The starting design was a 63-residue, three-helix minibinder set against a PTS EIIA type-2 domain-containing protein from Helcococcus. All structures and binding outcomes described here are computational predictions, and none came from an assay.

Target sequence: MIKEIINENLVEVNINVKNREEAIRKGGELLEKNGFIEKSYVEAMIENLKENGAYIVLAPGIAFPHARPEYGAKKIGFSIITLENAIEFGNKTNDPVKLVVCISAVDHDTHLEAFAELVDIMADEEKLNNIMNAKNKNDILKNF

Starting binder sequence: MPLTPEERLVAEIEELLDEYAEVGPPAQYRQMKEAFDRPSGIDLDVFRFELRLGIKIARRAQR

Here is the predicted structure of the unmutated complex.
């Protein structure tokens, strides 16, 4: 039930960042400030990208940063930011990135319902277009 | 003895990777396969979600 875990405090629209690390820090700050992760998890997401590559850019323009929960995930959660200018994450197939969805998950058999709902939203062409073209937080939230 | 939860998750991801190899962009498949194979490890629950999403997008693009 993803609509119960995402709210306006976890969303930012059309923000300016200089690079992929800054994008992840912005999305991670939303999760940290709202009690979903520790600061160490923000650093872990950046290290995961550096170590394991930009596999997290799963579709044109969309990145899903995450890390292993032992690095500081406290509860399942998502932050959603859109970028004023799309940036390079390092994925030749799907760059540049405009939508960054940071993911906090806390165990191996976590909230499959929340993940399944997120899959349905991100694979829904109309909903994804609404999110990508959002002018305010409600334009994002109303798709959940 | 039945598979542990982690062993079942790994087996499921291996099946999803095989499916993604058939339908997804080859360069993205290689990046995901390389990430899965690294010793440092990734969060397998989230990786499974990512594969399911990637497969769904790839299959819709084939229409």
């Amino acid at each position: 039930m993803i609509k119960e875990i995402i709210n306006e405090n976890l969303v930012e629209v059309n923000i300016n960042v200089k690079n992929r690390e800054e994008a992840i820090r912005k999305g991670g700050e939303l999760l940290e400030k709202n009690g979903f992760i520790e600061k160490s998890y923000v650093e872990a997401m950046i290290e995961n990208l550096k170590e394991n590559g930009a596999y997290i850019v799963l579709a044109p323009g969309i990145a899903f940063p995450h890390a292993r929960p032992e690095y500081g995930a406290k509860k399942i959660g998502f932050s959603i930011i859109t970028l004023e200018n799309a940036i390079e994450f390092g994925n030749k197939t799907n760059d540049p990135v405009k939508l960054v969805v940071c993911i906090s998950a806390v165990d191996h058999d976590t909230h499959l319902e929340a993940f399944a709902e997120l899959v349905d939203i991100m694979a829904d062409e109309e909903k994804l277009n609404n999110i990508m073209n959002a002018k305010n937080k409600n334009d994002i939230l109303k798709n959940f | 003895m039945p598979l542990t939860p982690e062993e079942r998750l790994v087996a499921e991801i291996e099946e999803l990777l095989d499916e993604y190899a058939e339908v997804g962009p080859p360069a993205q498949y290689r990046q995901m396969k390389e990430a899965f194979d690294r010793p440092s490890g990734i969060d397998l629950d989230v990786f499974r979600f990512e594969l399911r999403l990637g497969i769904k997008i790839a299959r819709r693009a084939q229409r």

The binder's helix 3 laid Val46, Phe49 and Leu53 along a largely hydrophobic target surface that included Phe64, Ile103, Phe115 and Val119. Helix 2 and the following loop met the target around Asn52, Tyr55, Leu58 and Asn91. Each mutant was made from, and compared with, the incumbent, meaning the best design up to that point.

The first mutant was D43I+D45L+R60F. Binder Asp43, in the loop, had rested against target Arg68, while Asp45 and Arg60 in helix 3 had hydrogen-bonded to the target backbone at His108 and Ala123, respectively. The combination was predicted to weaken binding. Ile43 spread over target Ala67, Arg68 and Pro69, Leu45 met target Phe115, and Phe60 reached target Glu125. These contacts may not have repaid the lost hydrogen bonds.

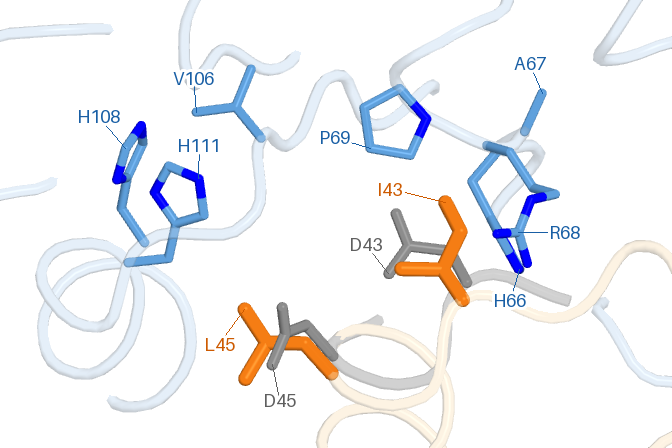
D43I and D45L are shown near target Arg68, Pro69 and His108, with old side chains gray, new ones orange and target residues blue. These views use one predicted model apiece and draw its polar contacts as dashes; the text follows the consensus of the predictions, so the two can differ.

In Q31S+R48L+R60Q, the helix 2 residue Gln31 had touched target Tyr55 and hydrogen-bonded to Asn91. On helix 3, Arg48 had grazed target His108 and Leu112, and Arg60 had bonded to target Ala123. The mutant scored about level with the incumbent and was not kept. Ser31 retained only the tyrosine contact, Leu48 had no steady partner, and Gln60 preserved the backbone bond, suggesting that little of importance had been removed.

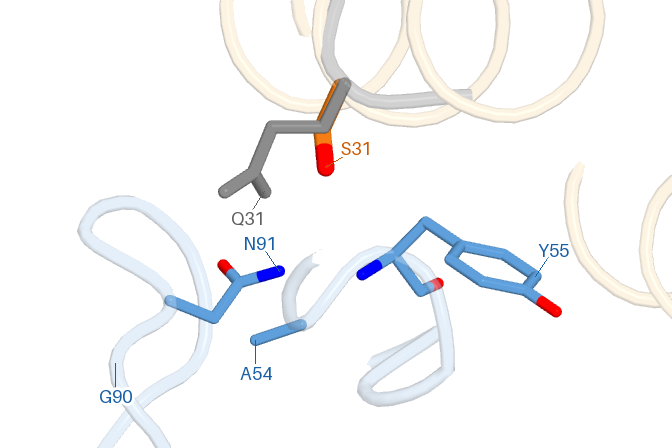
Q31S is shown beside target Tyr55 and Asn91.

A27V+A35M+F47Y enlarged three binder side chains: Ala27 in helix 2, which had skimmed target Thr93, and Ala35 and Phe47, which had met target Tyr55 from helices 2 and 3. The set was expected to hurt. Val27 engaged target Thr93, Met35 added Asn52, and Tyr47 stayed on Tyr55, but binder Pro25, Gln31 and Arg38 all lost packing. The added bulk may have displaced these neighbours.

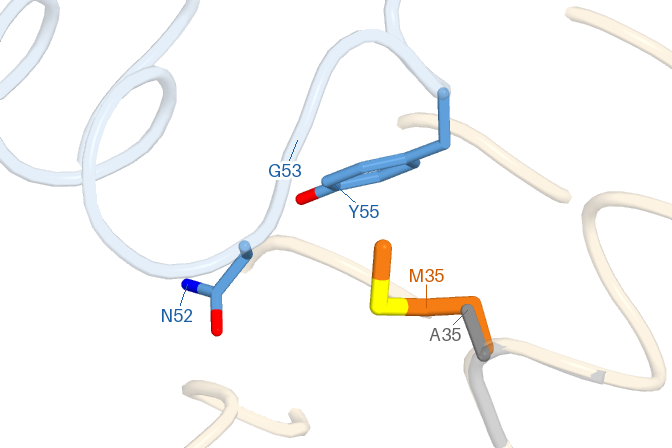
A35M is shown near target Asn52 and Tyr55, with the old binder overlaid on the new pose.

R38L replaced a loop arginine that had lain against target Asn52 and hydrogen-bonded to the backbone of Glu51 and Asn52. By the model, this mutant was less likely to bind. Leu38 found no lasting contact, although binder Arg48 gained a salt bridge to target Asp109. Leucine's side chain cannot donate hydrogen bonds to backbone carbonyls, which probably cost the loop an anchor.

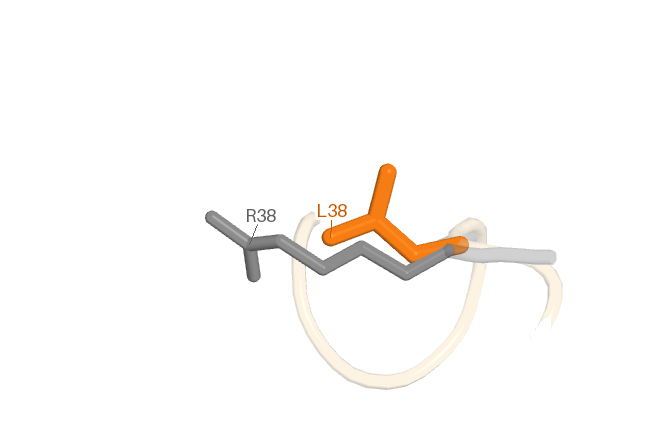
R38L is shown with the old binder overlaid on the new pose and no target residue near enough to draw.

R38Q+D43R+K56R altered the same arginine, along with binder Asp43 beside target Arg68 and helix 3 Lys56, which had paired with target Asp120 and touched Ala123. It scored below the incumbent. Arg43 formed a salt bridge to target Asp107 and bonds to the backbone of Ala67 and Ala105, and Arg56 kept the lysine's salt bridge. Gln38, however, hardly reached the target, a loss that may have outweighed the gains.

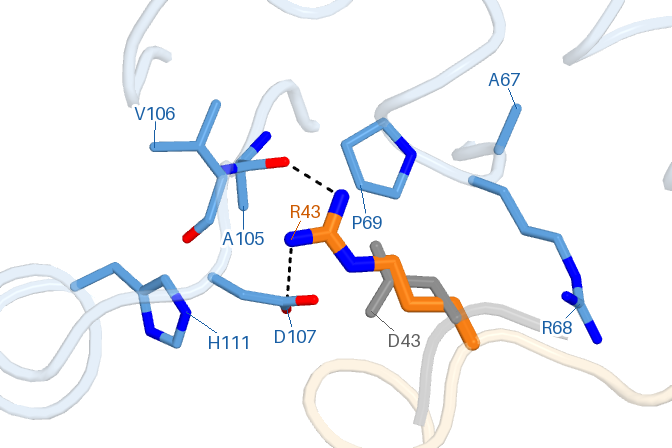
D43R is shown among target Ala67, Pro69, Ala105 and Asp107.

Gln28, in binder helix 2, had hydrogen-bonded to target Asn91 and to the backbone of Tyr55 and Val57. The replacement Q28F was predicted to be harmful. The ring touched those same residues plus target Leu58 and Thr93, but the pose shifted, and binder Pro25, Gln31 and Met32 lost packing. This site apparently suited an amide that could satisfy backbone polar groups better than it suited a bulky ring.

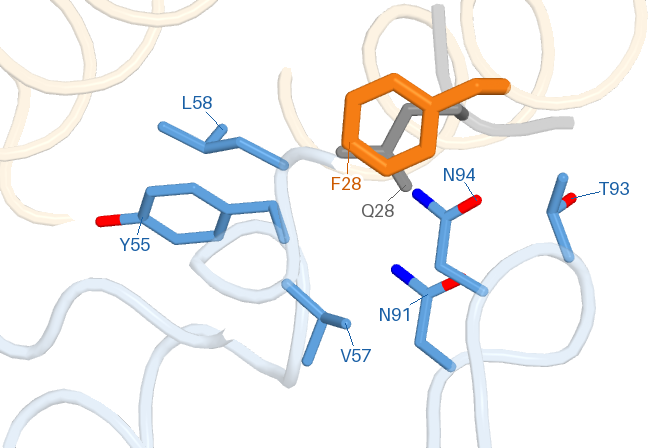
Q28F is shown with target Tyr55, Val57, Leu58 and Asn91.

Q31L exchanged the helix 2 glutamine that had contacted target Tyr55 and bonded to Asn91. It was predicted to strengthen binding and became the incumbent. Leu31 gave up the hydrogen bond and remained against the tyrosine. No new contact explained the gain, but leucine plausibly made a better nonpolar partner for the ring, with less cost for shedding water.

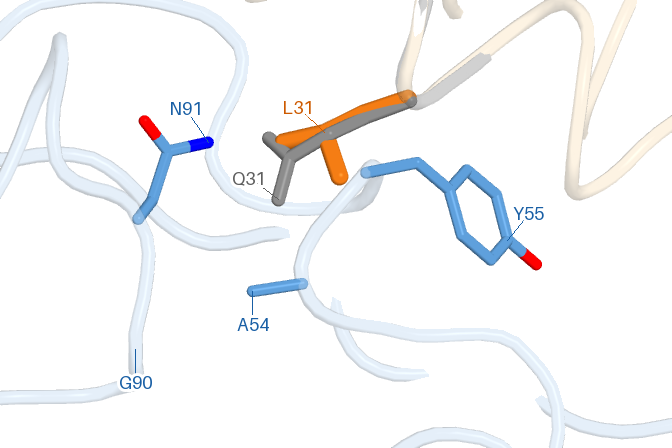
Q31L is shown next to target Tyr55 and Asn91.

With Leu31 carried forward, V46Y changed a helix 3 valine seated against target His66 and Ile103. The mutant scored below the incumbent. Tyr46 kept both partners, added target Ala105 and Phe115, and hydrogen-bonded to target Tyr41 and the backbone of Ile103 and Ala105. These richer contacts did not explain the result, though crowding was one possibility.

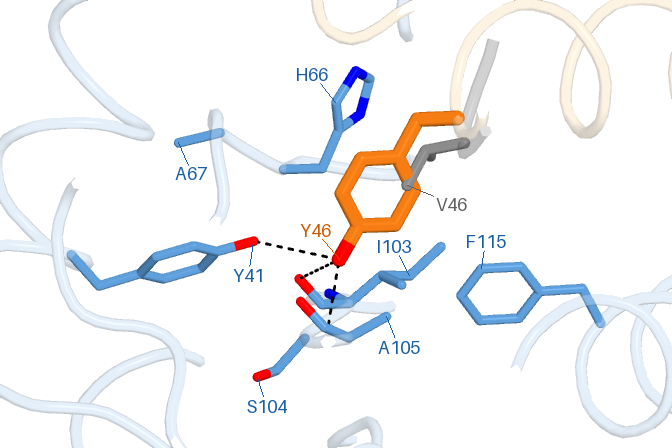
V46Y is shown among target Tyr41, His66, Ile103 and Phe115.

R38G+R48E+E50D removed the binder's Arg38 from target Glu51 and Asn52, reversed the charge of Arg48 near target Asp109, and shortened helix 3 Glu50, which had touched target Leu58 and bonded to His66. Binding was predicted to weaken. The pose moved, Gly38 and Glu48 held no steady contacts, and Asp50 turned to target Tyr55. Losing Arg38 was a plausible contributor, given R38L.

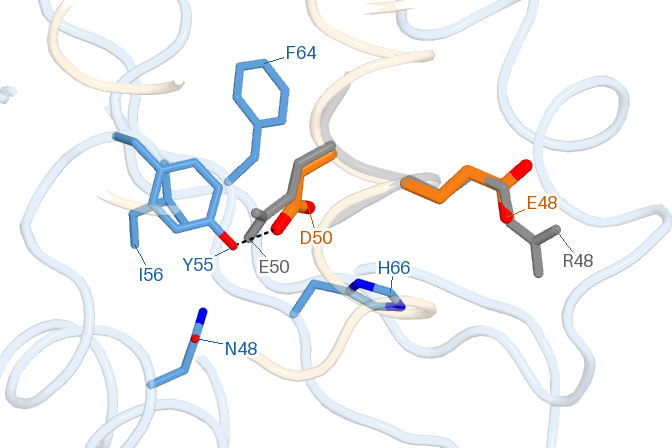
E50D and R48E are shown with target Tyr55, Ile56 and His66, the old binder overlaid on the new pose.

In L31K+A35G+R60K, binder Leu31 and Ala35 had both lain against target Tyr55, and Arg60 had engaged target Ala123. The mutant was far less likely to bind, by the model. Lys31 touched target Tyr55 and Asn91, Gly35 lost contact, and Lys60 did what the arginine had done. A charge beside the ring and a helix-loosening glycine could each have contributed.

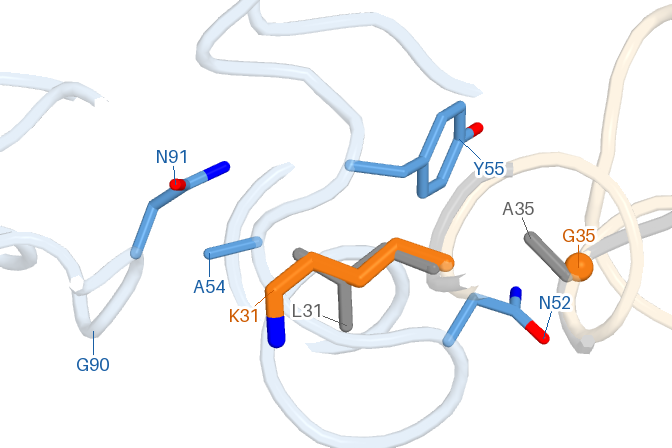
L31K and A35G are shown around target Tyr55, with Asn52 and Asn91.

Q28L+D43L+E50S replaced the binder's Gln28, bonded to the target backbone at Tyr55 and Val57; Asp43, beside target Arg68; and Glu50, at target Leu58 and His66. It scored far below the incumbent. Leu28 made only glancing contacts, Leu43 moved to target Pro69, and Ser50 retained only Leu58. Loss of the glutamine's hydrogen bonds was a likely cause, consistent with Q28F, but was not isolated here.

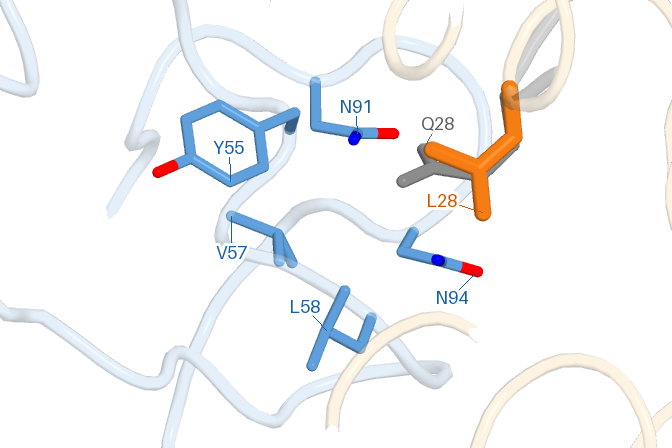
Q28L is shown near target Tyr55, Val57 and Asn91.

E50A alone trimmed the glutamate that had met target Leu58 and hydrogen-bonded to His66. It was predicted to be harmless, with no clear gain, so the incumbent stayed. Ala50 still touched the leucine. The hydrogen bond seemed to be worth little overall, perhaps because it only offset the cost of burying a carboxylate.

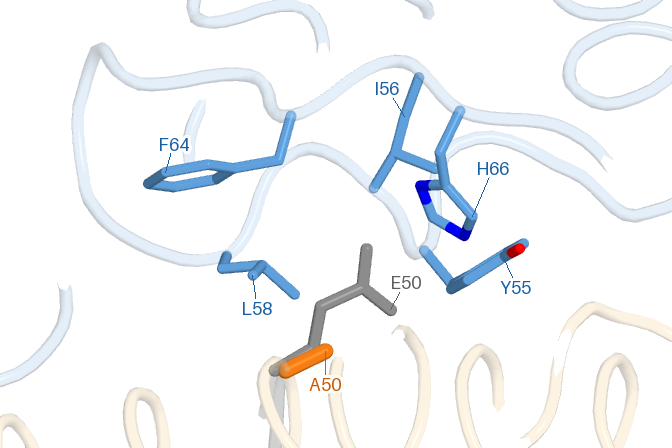
E50A is shown with target Leu58, Phe64 and His66.

F47P replaced the helix 3 phenylalanine that had leaned on target Tyr55. This was expected to hurt badly. Pro47 made no stable target contact, although binder Phe36 now touched the tyrosine. Proline removed an aromatic surface and, lacking a backbone amide hydrogen, may also have disturbed the helix.

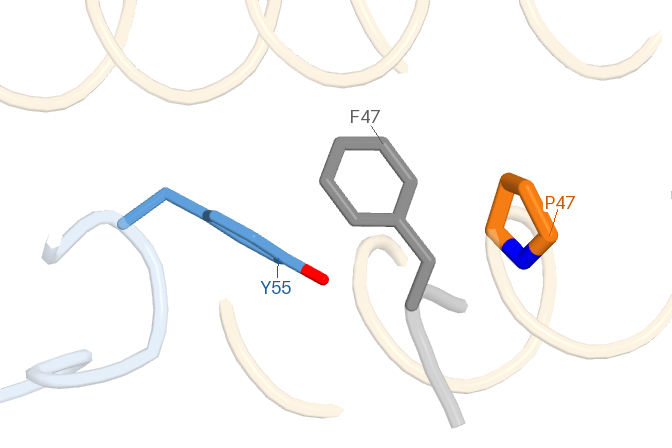
F47P is shown beside target Tyr55.

R38H+V46T+E50S changed the binder's contacts with target Glu51 and Asn52 (from Arg38), His66 and Ile103 (from Val46), and Leu58 and His66 (from Glu50). The combination was predicted to be harmful. His38 disengaged, Thr46 kept target His66 but lost Ile103, and Ser50 only brushed the surface. Since alanine had been tolerated at binder position 50, the missing arginine and the more polar residue at 46 were the likelier causes.

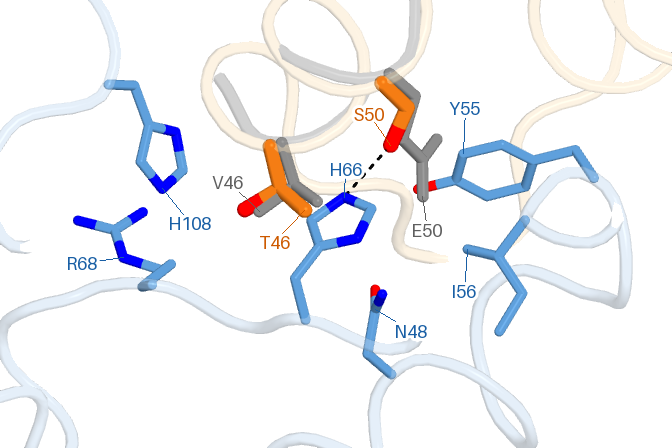
E50S and V46T are shown near target Tyr55, His66 and Arg68, with the old binder overlaid on the new pose.

Q28M+R52H+L53M involved the backbone-bonding Gln28 and two helix 3 residues: Arg52, at the fringe of target Leu112, and Leu53, nestled among target Phe64, Val119, Met122 and Ala123. By the model, it was less likely to bind. Met28 touched target Tyr55 and Thr93 without hydrogen bonds, His52 grazed Val119, and Met53 gained Leu58 and Leu118 while losing Ala123. The broader hydrophobic contact may have failed to compensate for the missing amide.

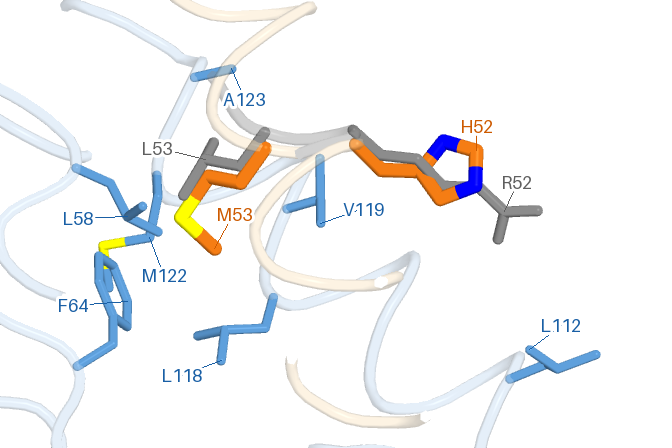
L53M and R52H are shown with target Phe64, Leu112, Val119 and Met122.

L53E changed only the leucine facing target Phe64, Val119, Met122 and Ala123. It was predicted to weaken binding greatly. Of those partners, Glu53 kept just Val119. A carboxylate was probably costly to bury in this nonpolar patch, especially with target Asp120 nearby.

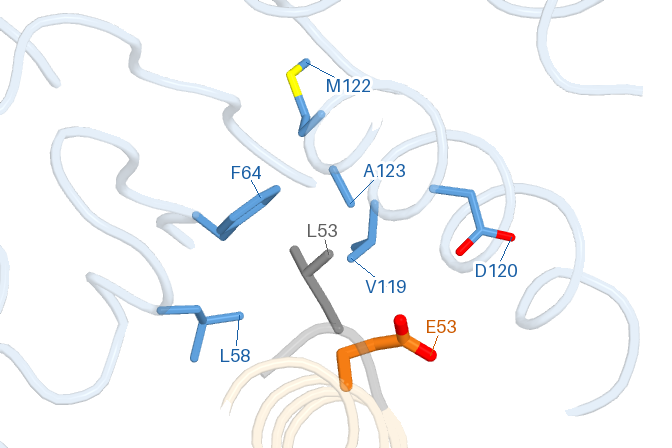
L53E is shown among target Phe64, Val119, Asp120 and Met122.

S40G+I42V+E50M combined two loop replacements with one in helix 3. Binder Ser40 had hydrogen-bonded to target Asn52, Ile42 had touched target Asn52 and Tyr55 and bonded through its backbone to Arg68, and Glu50 had met target Leu58 and His66. The mutant scored far above the incumbent and took its place. Gly40 only skirted the target, Val42 kept the isoleucine's packing, and Met50 lay against target Tyr55, Ile56 and Leu58. Binder Gln28 also gained contact with target Leu58 and a hydrogen bond to Asn94. Filling a hydrophobic site with methionine was a plausible explanation, but the loop replacements could have shared the credit.

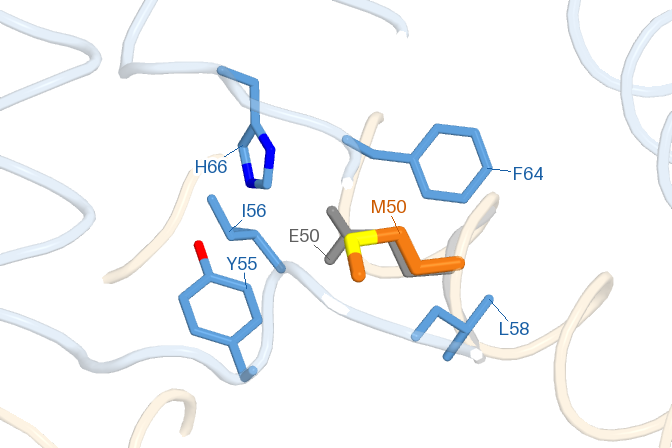
E50M is shown with target Tyr55, Ile56 and Leu58.

On that background, Y20D+Q28N+L53Y altered helix 1 Tyr20, which had lightly touched target Leu58, together with Gln28, bonded to target Tyr55, Val57, Asn91 and Asn94, and Leu53, in the patch around target Phe64. It was predicted to be very harmful. Asp20 had no steady contact, and the shorter Asn28 kept the backbone bonds but lost target Leu58, Asn91 and Asn94. Tyr53 added target Ala59 and a bond to the backbone of Met122. Reduced reach, crowding or a disturbed binder fold might each have played a part.

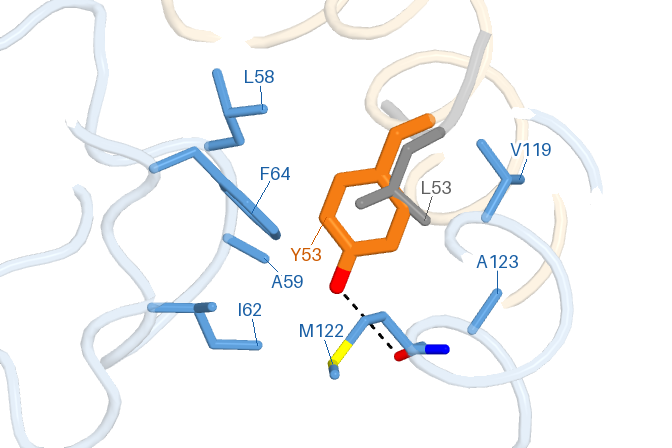
L53Y is shown among target Leu58, Ala59, Phe64 and Met122.

The best design overall was Q31L+S40G+I42V+E50M, which scored far above the start and had a confidently predicted interface.

Final binder sequence: MPLTPEERLVAEIEELLDEYAEVGPPAQYRLMKEAFDRPGGVDLDVFRFMLRLGIKIARRAQR

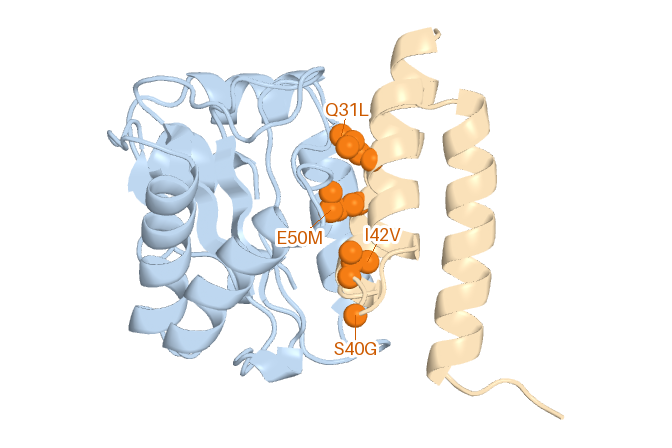
The whole final complex is shown with the target pale blue, the binder pale orange and side chains that differ from the start as orange spheres.

Taken together, the predictions favored a nonpolar binder face with closely fitted side chains. Binder Leu31, Met32, Ala35, Val42, Phe47 and Met50 surrounded target Tyr55, while binder Val46, Phe49 and Leu53 covered the target surface around Phe64, Ile103 and Val119. Leucine at 31 was the only replacement predicted to help on its own, and Met50 was favored together with Gly40 and Val42. Single replacements supported keeping a small hydrophobic residue at 46, phenylalanine at 47 and a nonpolar residue at 53. Phe49 was never varied, so its role rested on contacts alone.

The predictions also favored two polar anchors to the target backbone, glutamine at binder position 28 and arginine at 38, and every mutant that replaced either scored lower. The hydrogen bonds from binder Gln31 and Glu50, by contrast, appeared dispensable. The model most clearly disfavored negative charge at 53 and proline at 47, followed by aromatic bulk at 28 or 46, where touching more of the target still gave weaker predicted binding.